# Minibinder mutations against a Streptomyces WYL domain-containing protein

Target sequence: MRITSRQTSTRTRTRTLADLIRSMDRRQAVTITYAPAGEEETVRTIEVHDIRTTEDGHIVVIAMCRLRGAERQFRIDDIAAYTLHRKAFAL

Starting binder, 87 residues: AEEKVFNFLSKANAEYFKIILRRLGRIFKDDAEEVKKLIEELKKMAKLGIKKIAKIAEEKEKEYNSEILQLFLEVLIEFLEEVIEEE

Folding the sequences together gives this model.
């Protein structure tokens, strides 16, 4: 429960969204397990820059992916687990 | 370094609340006129104290049938409960 959280209900989405907002406000990195349908699971460390709702009502995270050095979009419904890093600016 | 922050807590709670509302409003802005109305109402409550705002948010969550508004309010409550628990 502490380092990872599976998104299976509205409460899980709520906790994930709240934690991602916190990470953005605190400039803390987040390591996510990203599991979009039809694709392999990946583990990525990201820096959240923005969070938006799409026209279809989905919530996306706009984040810098540290491994690629490029900004990407991640649907929160596809985030299977995440870990919040405590140190900002250390990287 | 903990004693310097106690005076900051009561004012910080009001500022933190407004920051959270701004974030949530930006996230949900295009799909919900009701979110806009809710945010304006909540801004007027910024001085009521965190516990009262959380109770009002719980009541409004029960009134809404929109998954987006429910998520908005649940996230807001999550943040408010965290502040209350830390105090």
């Amino acid at each position: 429960m502490r380092i990872t959280s599976r998104q299976t209900s509205t409460r899980t989405r709520t906790r994930t969204l709240a934690d991602l907002i916190r990470s953005m406000d605190r400039r803390q990195a987040v390591t996510i397990t990203y599991a979009p349908a039809g694709e392999e699971e990946t583990v990525r460390t990201i820096e959240v820059h923005d969070i938006r709702t799409t026209e279809d009502g989905h919530i996306v995270v706009i984040a810098m992916c540290r491994l690629r050095g490029a900004e990407r979009q991640f649907r929160i419904d596809d985030i299977a687990a995440y870990t919040l890093h405590r140190k900002a600016f250390a990287l | 370094a903990e004693e310097k922050v106690f005076n900051f807590l009561s004012k910080a709670n009001a500022e933190y609340f407004k920051i959270i509302l701004r974030r949530l409003g930006r996230i949900f802005k295009d799909d919900a006129e009701e979110v806009k109305k809710l945010i304006e109402e909540l801004k007027k409550m910024a001085k009521l104290g965190i516990k009262k705002i959380a109770k009002i948010a719980e009541e409004k969550e029960k009134e809404y049938n929109s998954e987006i508004l429910q998520l908005f309010l649940e996230v807001l409550i999550e943040f408010l409960e965290e502040v209350i628990e830390e105090e």

The site spans a target helix (R13 to R26) and a strand region (D50 to I59), faced by binder helices 1 and 4. All structures and binding effects here were computed, not measured. Each mutant was compared with the reference, the best design so far. Residues are the binder's unless labelled as the target's.

## I27T/I39M/E74Q

I27 lay against target I21, I51 and R52, its backbone hydrogen-bonding to target T53. E74 hydrogen-bonded to target T14, and I39 had no steady contact. The mutant came out far behind in the prediction, with no reliable placement to explain why.

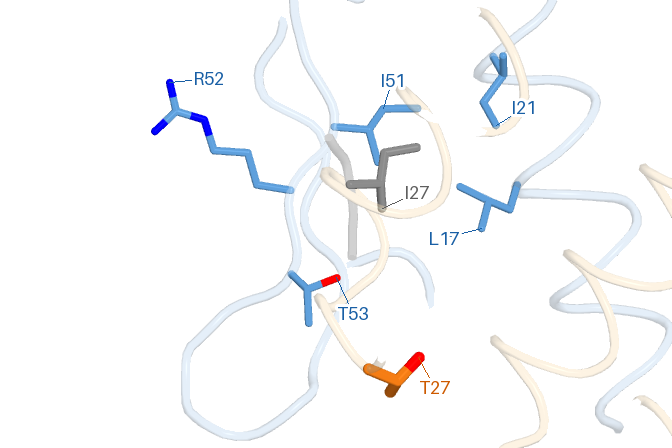
I27T, overlaid on the earlier pose near target I21, I51 and T53, with the old side chain gray, the new orange and target residues blue. Only one of the repeated predictions is pictured each time, with dashes for its possible hydrogen bonds; the text goes by what most predictions agree on, which may be fewer bonds.

## R26K/E74R/V75I

R26 formed a salt bridge with target D50, E74 bonded to target T14, and V75 rested on target T14, L17 and A18. The result was a predicted loss. The binding mode was uncertain, though the charge reversal or added bulk may have disturbed helix 4's fit.

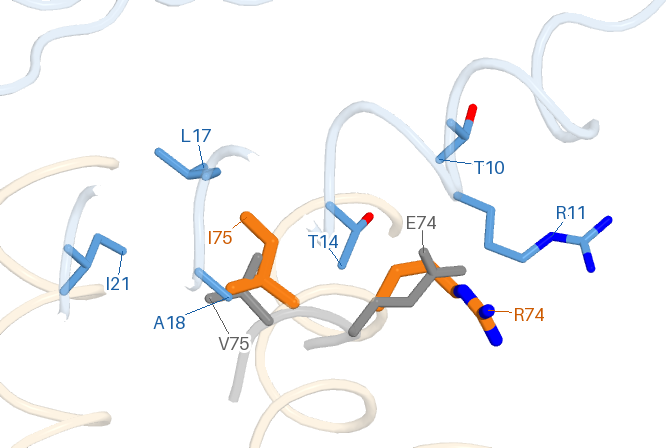
V75I and E74R near target T14, L17 and A18.

## R23Q/E78V

R23 touched target M24 and paired with target D25, while E78 paired with target R15. This mutant was expected to be a weaker binder. It found no dependable pose, perhaps because two salt bridges were removed together.

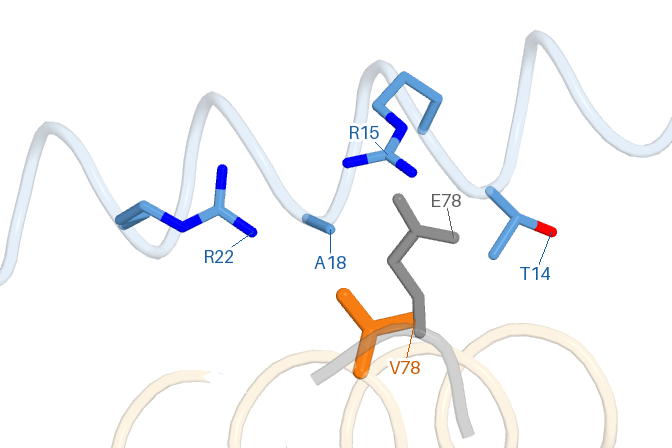
E78V near target R15 and A18.

## E3L/R23Q/I27T/F79L

E3 made no lasting contact, R23 paired with target D25, I27 met the target strand, and F79 covered target A18, I21 and R22. The predicted loss was large. With placement unresolved, no single mutation could be blamed.

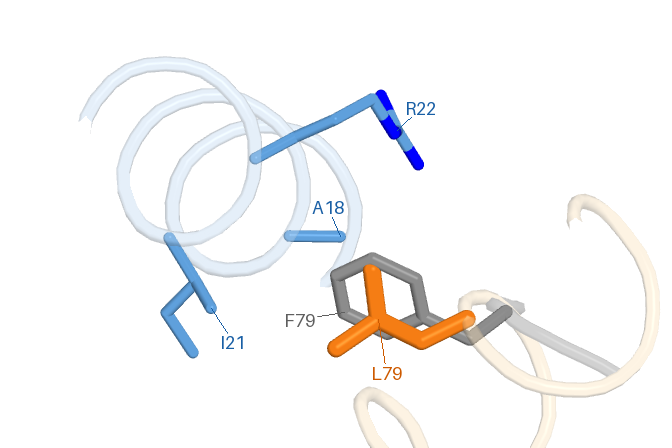
F79L beside target A18, I21 and R22.

## I19R/F79L

I19 had no steady partner, and F79 lay across target A18, I21 and R22. The mutant came out ahead in the prediction and became the reference. R19 gained a salt bridge to target D25, while the smaller L79 kept all three neighbours. The new charge pair was the likelier cause, though it was not tested alone.

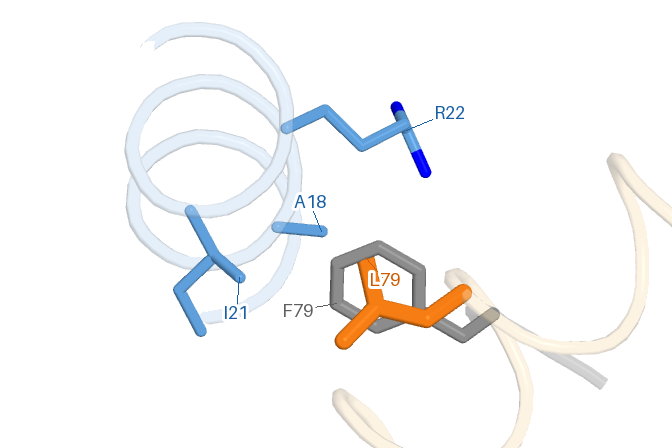
F79L with target A18, I21 and R22.

## R23Q/I27T/E78V

In the new reference, R23 touched target I21 and M24 and paired with target D25. I27 met target I21, I51 and T53, and E78 rested on target A18. A predicted gain carried all three mutations forward.

Q23 hydrogen-bonded to target D50 and the backbone of target I51. T27 also bonded to that backbone and kept the links to target T53, while V78 stayed on target A18. E86 replaced E82 as partner to target R26, and E82 now sat near target D19.

Each of these mutations had appeared in a losing mutant. Plausibly, with R19 now holding target D25, position 23 was free to join T27 in bonding along the strand.

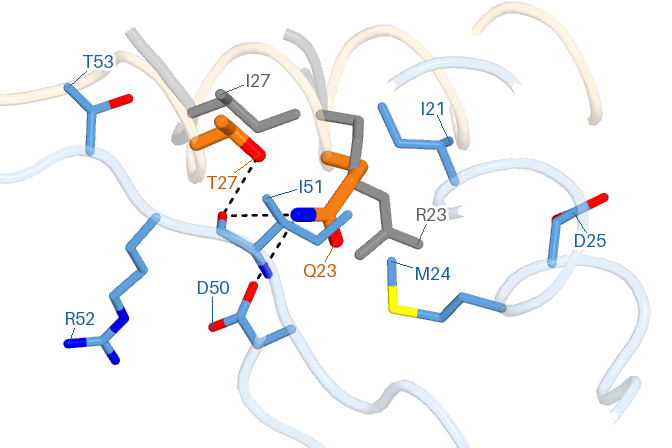
I27T and R23Q near target D25, D50, I51 and T53.

## E3L/I39M/E82T

E3 and I39 lacked steady contacts, whereas E82 paired with target R22 but lay close to the like-charged target D19. Expected to be a stronger binder, this mutant became the reference. L3 and M39 stayed off the interface, and T82 leaned on target R22. Relieving the repulsion may have outweighed the lost salt bridge.

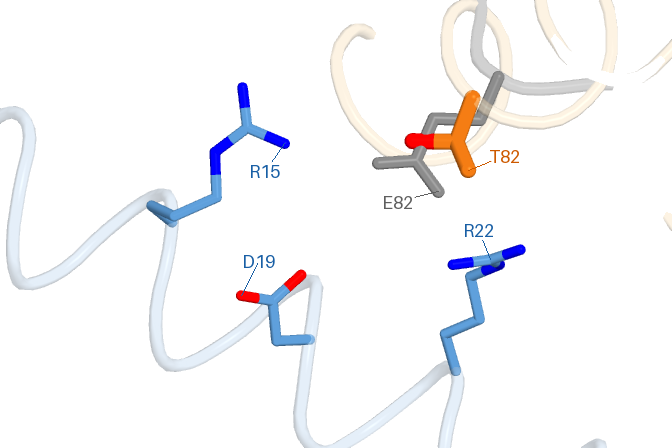
E82T near target D19 and R22.

## K18I/I20Y/I68F

None of the three original residues touched the target consistently. The mutant fell far behind in the prediction and could not be placed reliably. Contacts did not explain the loss.

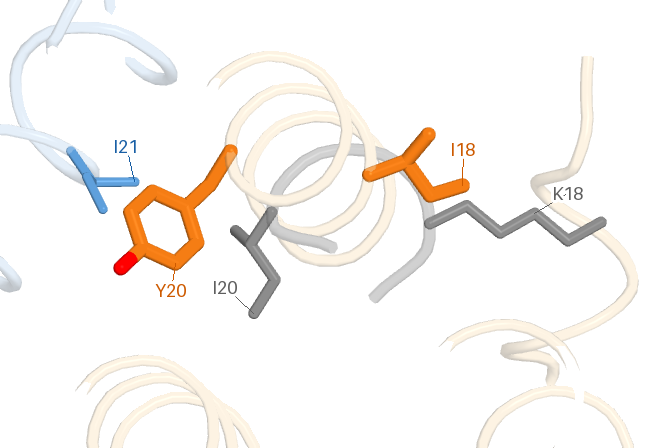
I20Y and K18I, overlaid on the earlier pose, with target I21.

## R19A/Q23Y/R26K/E86D

R19 paired with target D25, Q23 bonded to target D50 and I51, R26 paired with target D50, and E86 bridged target R22 and R26. A large predicted loss followed, without a trustworthy pose. Alanine cannot form a salt bridge, and the other replacements may have had the wrong reach for their partners.

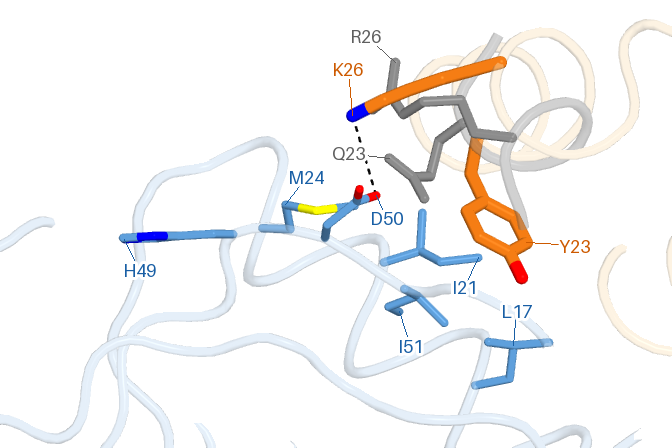
Q23Y and R26K near target M24, D50 and I51.

## F28Y/K29M/V78R/E86A

F28 grazed target L17 and T53, and loop residue K29 lay on target T53 and bonded to the backbone of target T54. V78 touched target A18, and E86 paired with target R22 and R26. The mutant was expected to be a much weaker binder, and its position was uncertain. Losing E86's charge while adding arginine opposite an arginine-rich helix probably hurt.

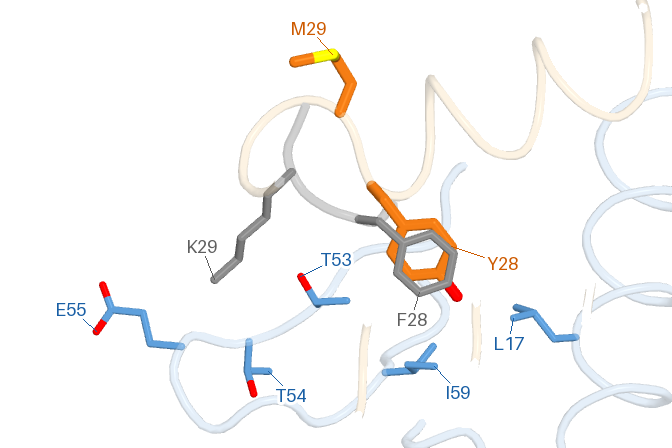
F28Y and K29M near target L17, T53 and T54.

## Y16L/Q23R/E74K/T82N

Y16 brushed target D25, Q23 bonded to target D50 and I51, E74 bonded to target T14, and T82 touched target R22. The prediction put this mutant far behind.

R23 regained the salt bridge to target D25 but lacked both of glutamine's hydrogen bonds. K74 touched target T14 without bonding, N82 stayed on target R22, L16 made no steady contact, and K29 left target T53. A second arginine at target D25 seemed a poor trade for the strand bonds.

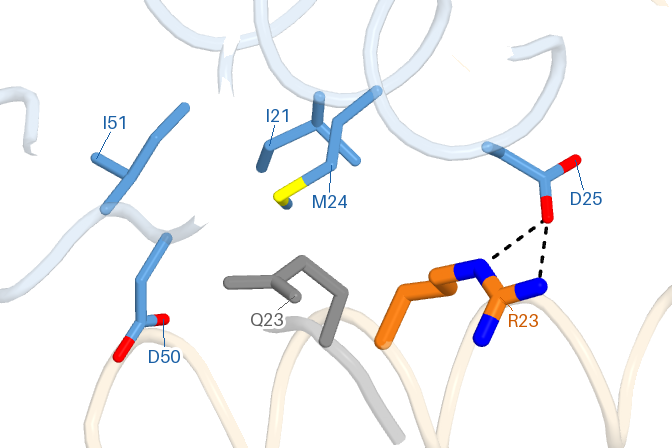
Q23R near target D25, D50 and I51.

## D31M/E67P/I68F

In the reference, none of these positions held a steady contact. The mutant came out behind in the prediction. M31 reached target T53 and F68 skimmed target G57, while Y16 settled on target D25 and L71 on target R13. However, T27 lost its backbone-to-backbone bond with target T53, and K29 lost contact with that residue. The new packing apparently did not compensate, and proline may also have strained helix 4.

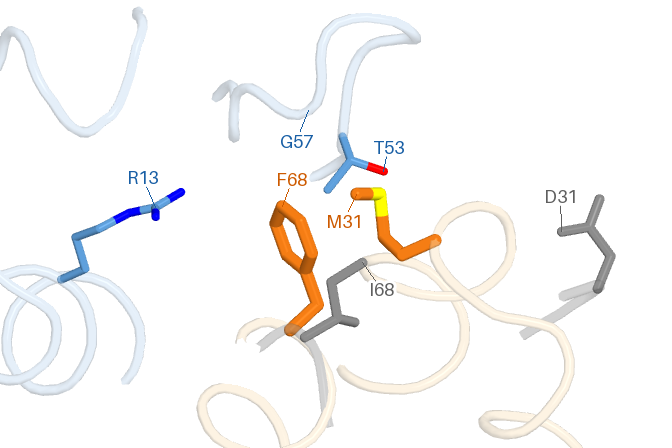
D31M and I68F near target T53 and G57, with the old binder overlaid on the new pose.

## L24F/R26K/K29Y/L79I

L24 lightly touched target I21, R26 paired with target D50, K29 held target T53 and T54, and L79 covered target A18, I21 and R22. The outcome was a large predicted loss, with no settled pose. Every mutant carrying R26K had lost, hinting that arginine suited target D50 better, though the mutation never came alone.

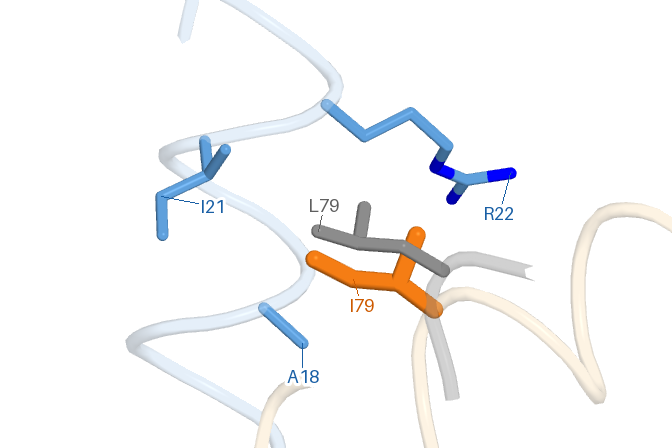
L79I beside target A18, I21 and R22.

## R19E/L71A/V78T

R19 paired with target D25, L71 sat on target T14 and L17, and V78 on target A18. This mutant was expected to bind much more weakly and lacked a reliable placement. E19 would likely repel target D25, while A71 and T78 would offer the target helix less nonpolar surface.

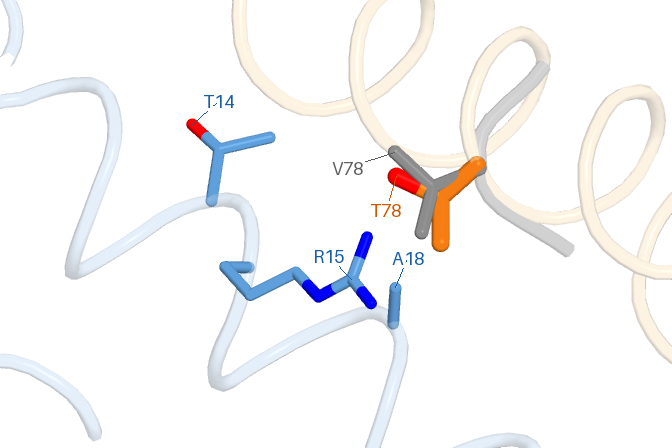
V78T near target T14, R15 and A18.

## R26Y/L79I/E86Q

R26 paired with target D50, L79 lay on target A18, I21 and R22, and E86 paired with target R22 and R26. The mutant ended far behind in the prediction. No clear pose emerged, but neutralizing both salt-bridging residues was a plausible cause.

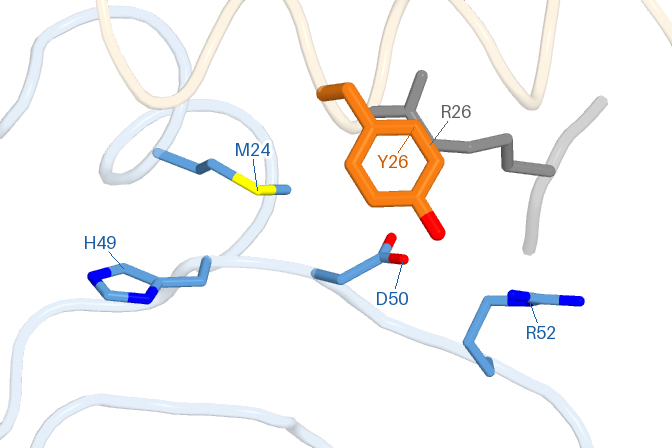
R26Y, overlaid on the earlier pose, near target D50 and R52.

## I20Y/E63K/E74Q/E87Q

I20, E63 and E87 had no steady contacts, and E74 bonded to target T14. The mutant came out ahead in the prediction and became the reference. Y20 lay against target I21 and D25, and Q74 kept the bond to target T14 while nestling against it. K63 and Q87 stayed clear. The added packing probably helped, although I20Y and E74Q had each accompanied an earlier loss, suggesting dependence on the other mutations.

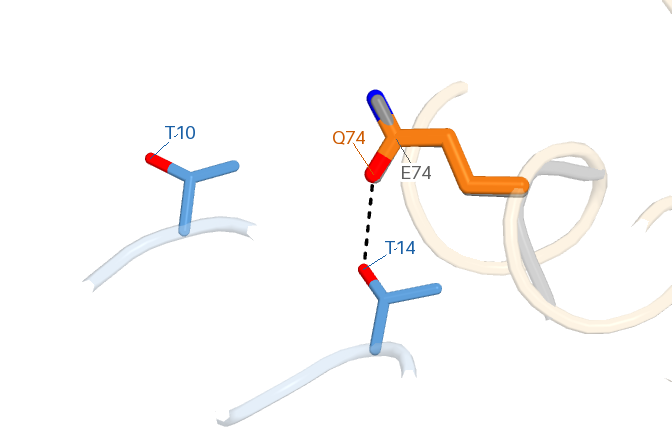
E74Q near target T10 and T14.

## What the target wants

The last reference was the best design overall, far ahead of the start in the prediction and with a confidently modelled interface.

Final sequence: AELKVFNFLSKANAEYFKRYLRQLGRTFKDDAEEVKKLMEELKKMAKLGIKKIAKIAEEKEKKYNSEILQLFLQVLIVLLETVIEEQ

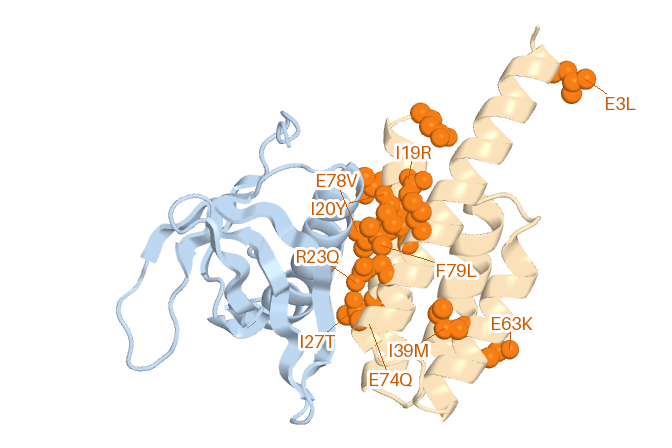
The final complex, with the target pale blue, the binder pale orange and side chains changed from the start as orange spheres.

Mutations always came in groups, so individual preferences are inferred. On helix 1, the predictions favor arginines at 19 and 26 for target D25 and D50, and tyrosine at 20 over target I21. With R19 present, they favor neutral hydrogen-bonding residues, Q23 and T27, along the target strand, with K29 holding target T53 and T54.

On helix 4, they favor aliphatic L71, V75, V78 and L79 against target T14, L17, A18 and I21. Q74 bonds to target T14, neutral T82 avoids repelling target D19, and acidic E86 pairs with target R22 and R26.

The predictions argue against giving up the salt bridges at 19, 26 and 86, placing positive charge at 74 or 78, and trading hydrogen bonds to the target strand for peripheral packing.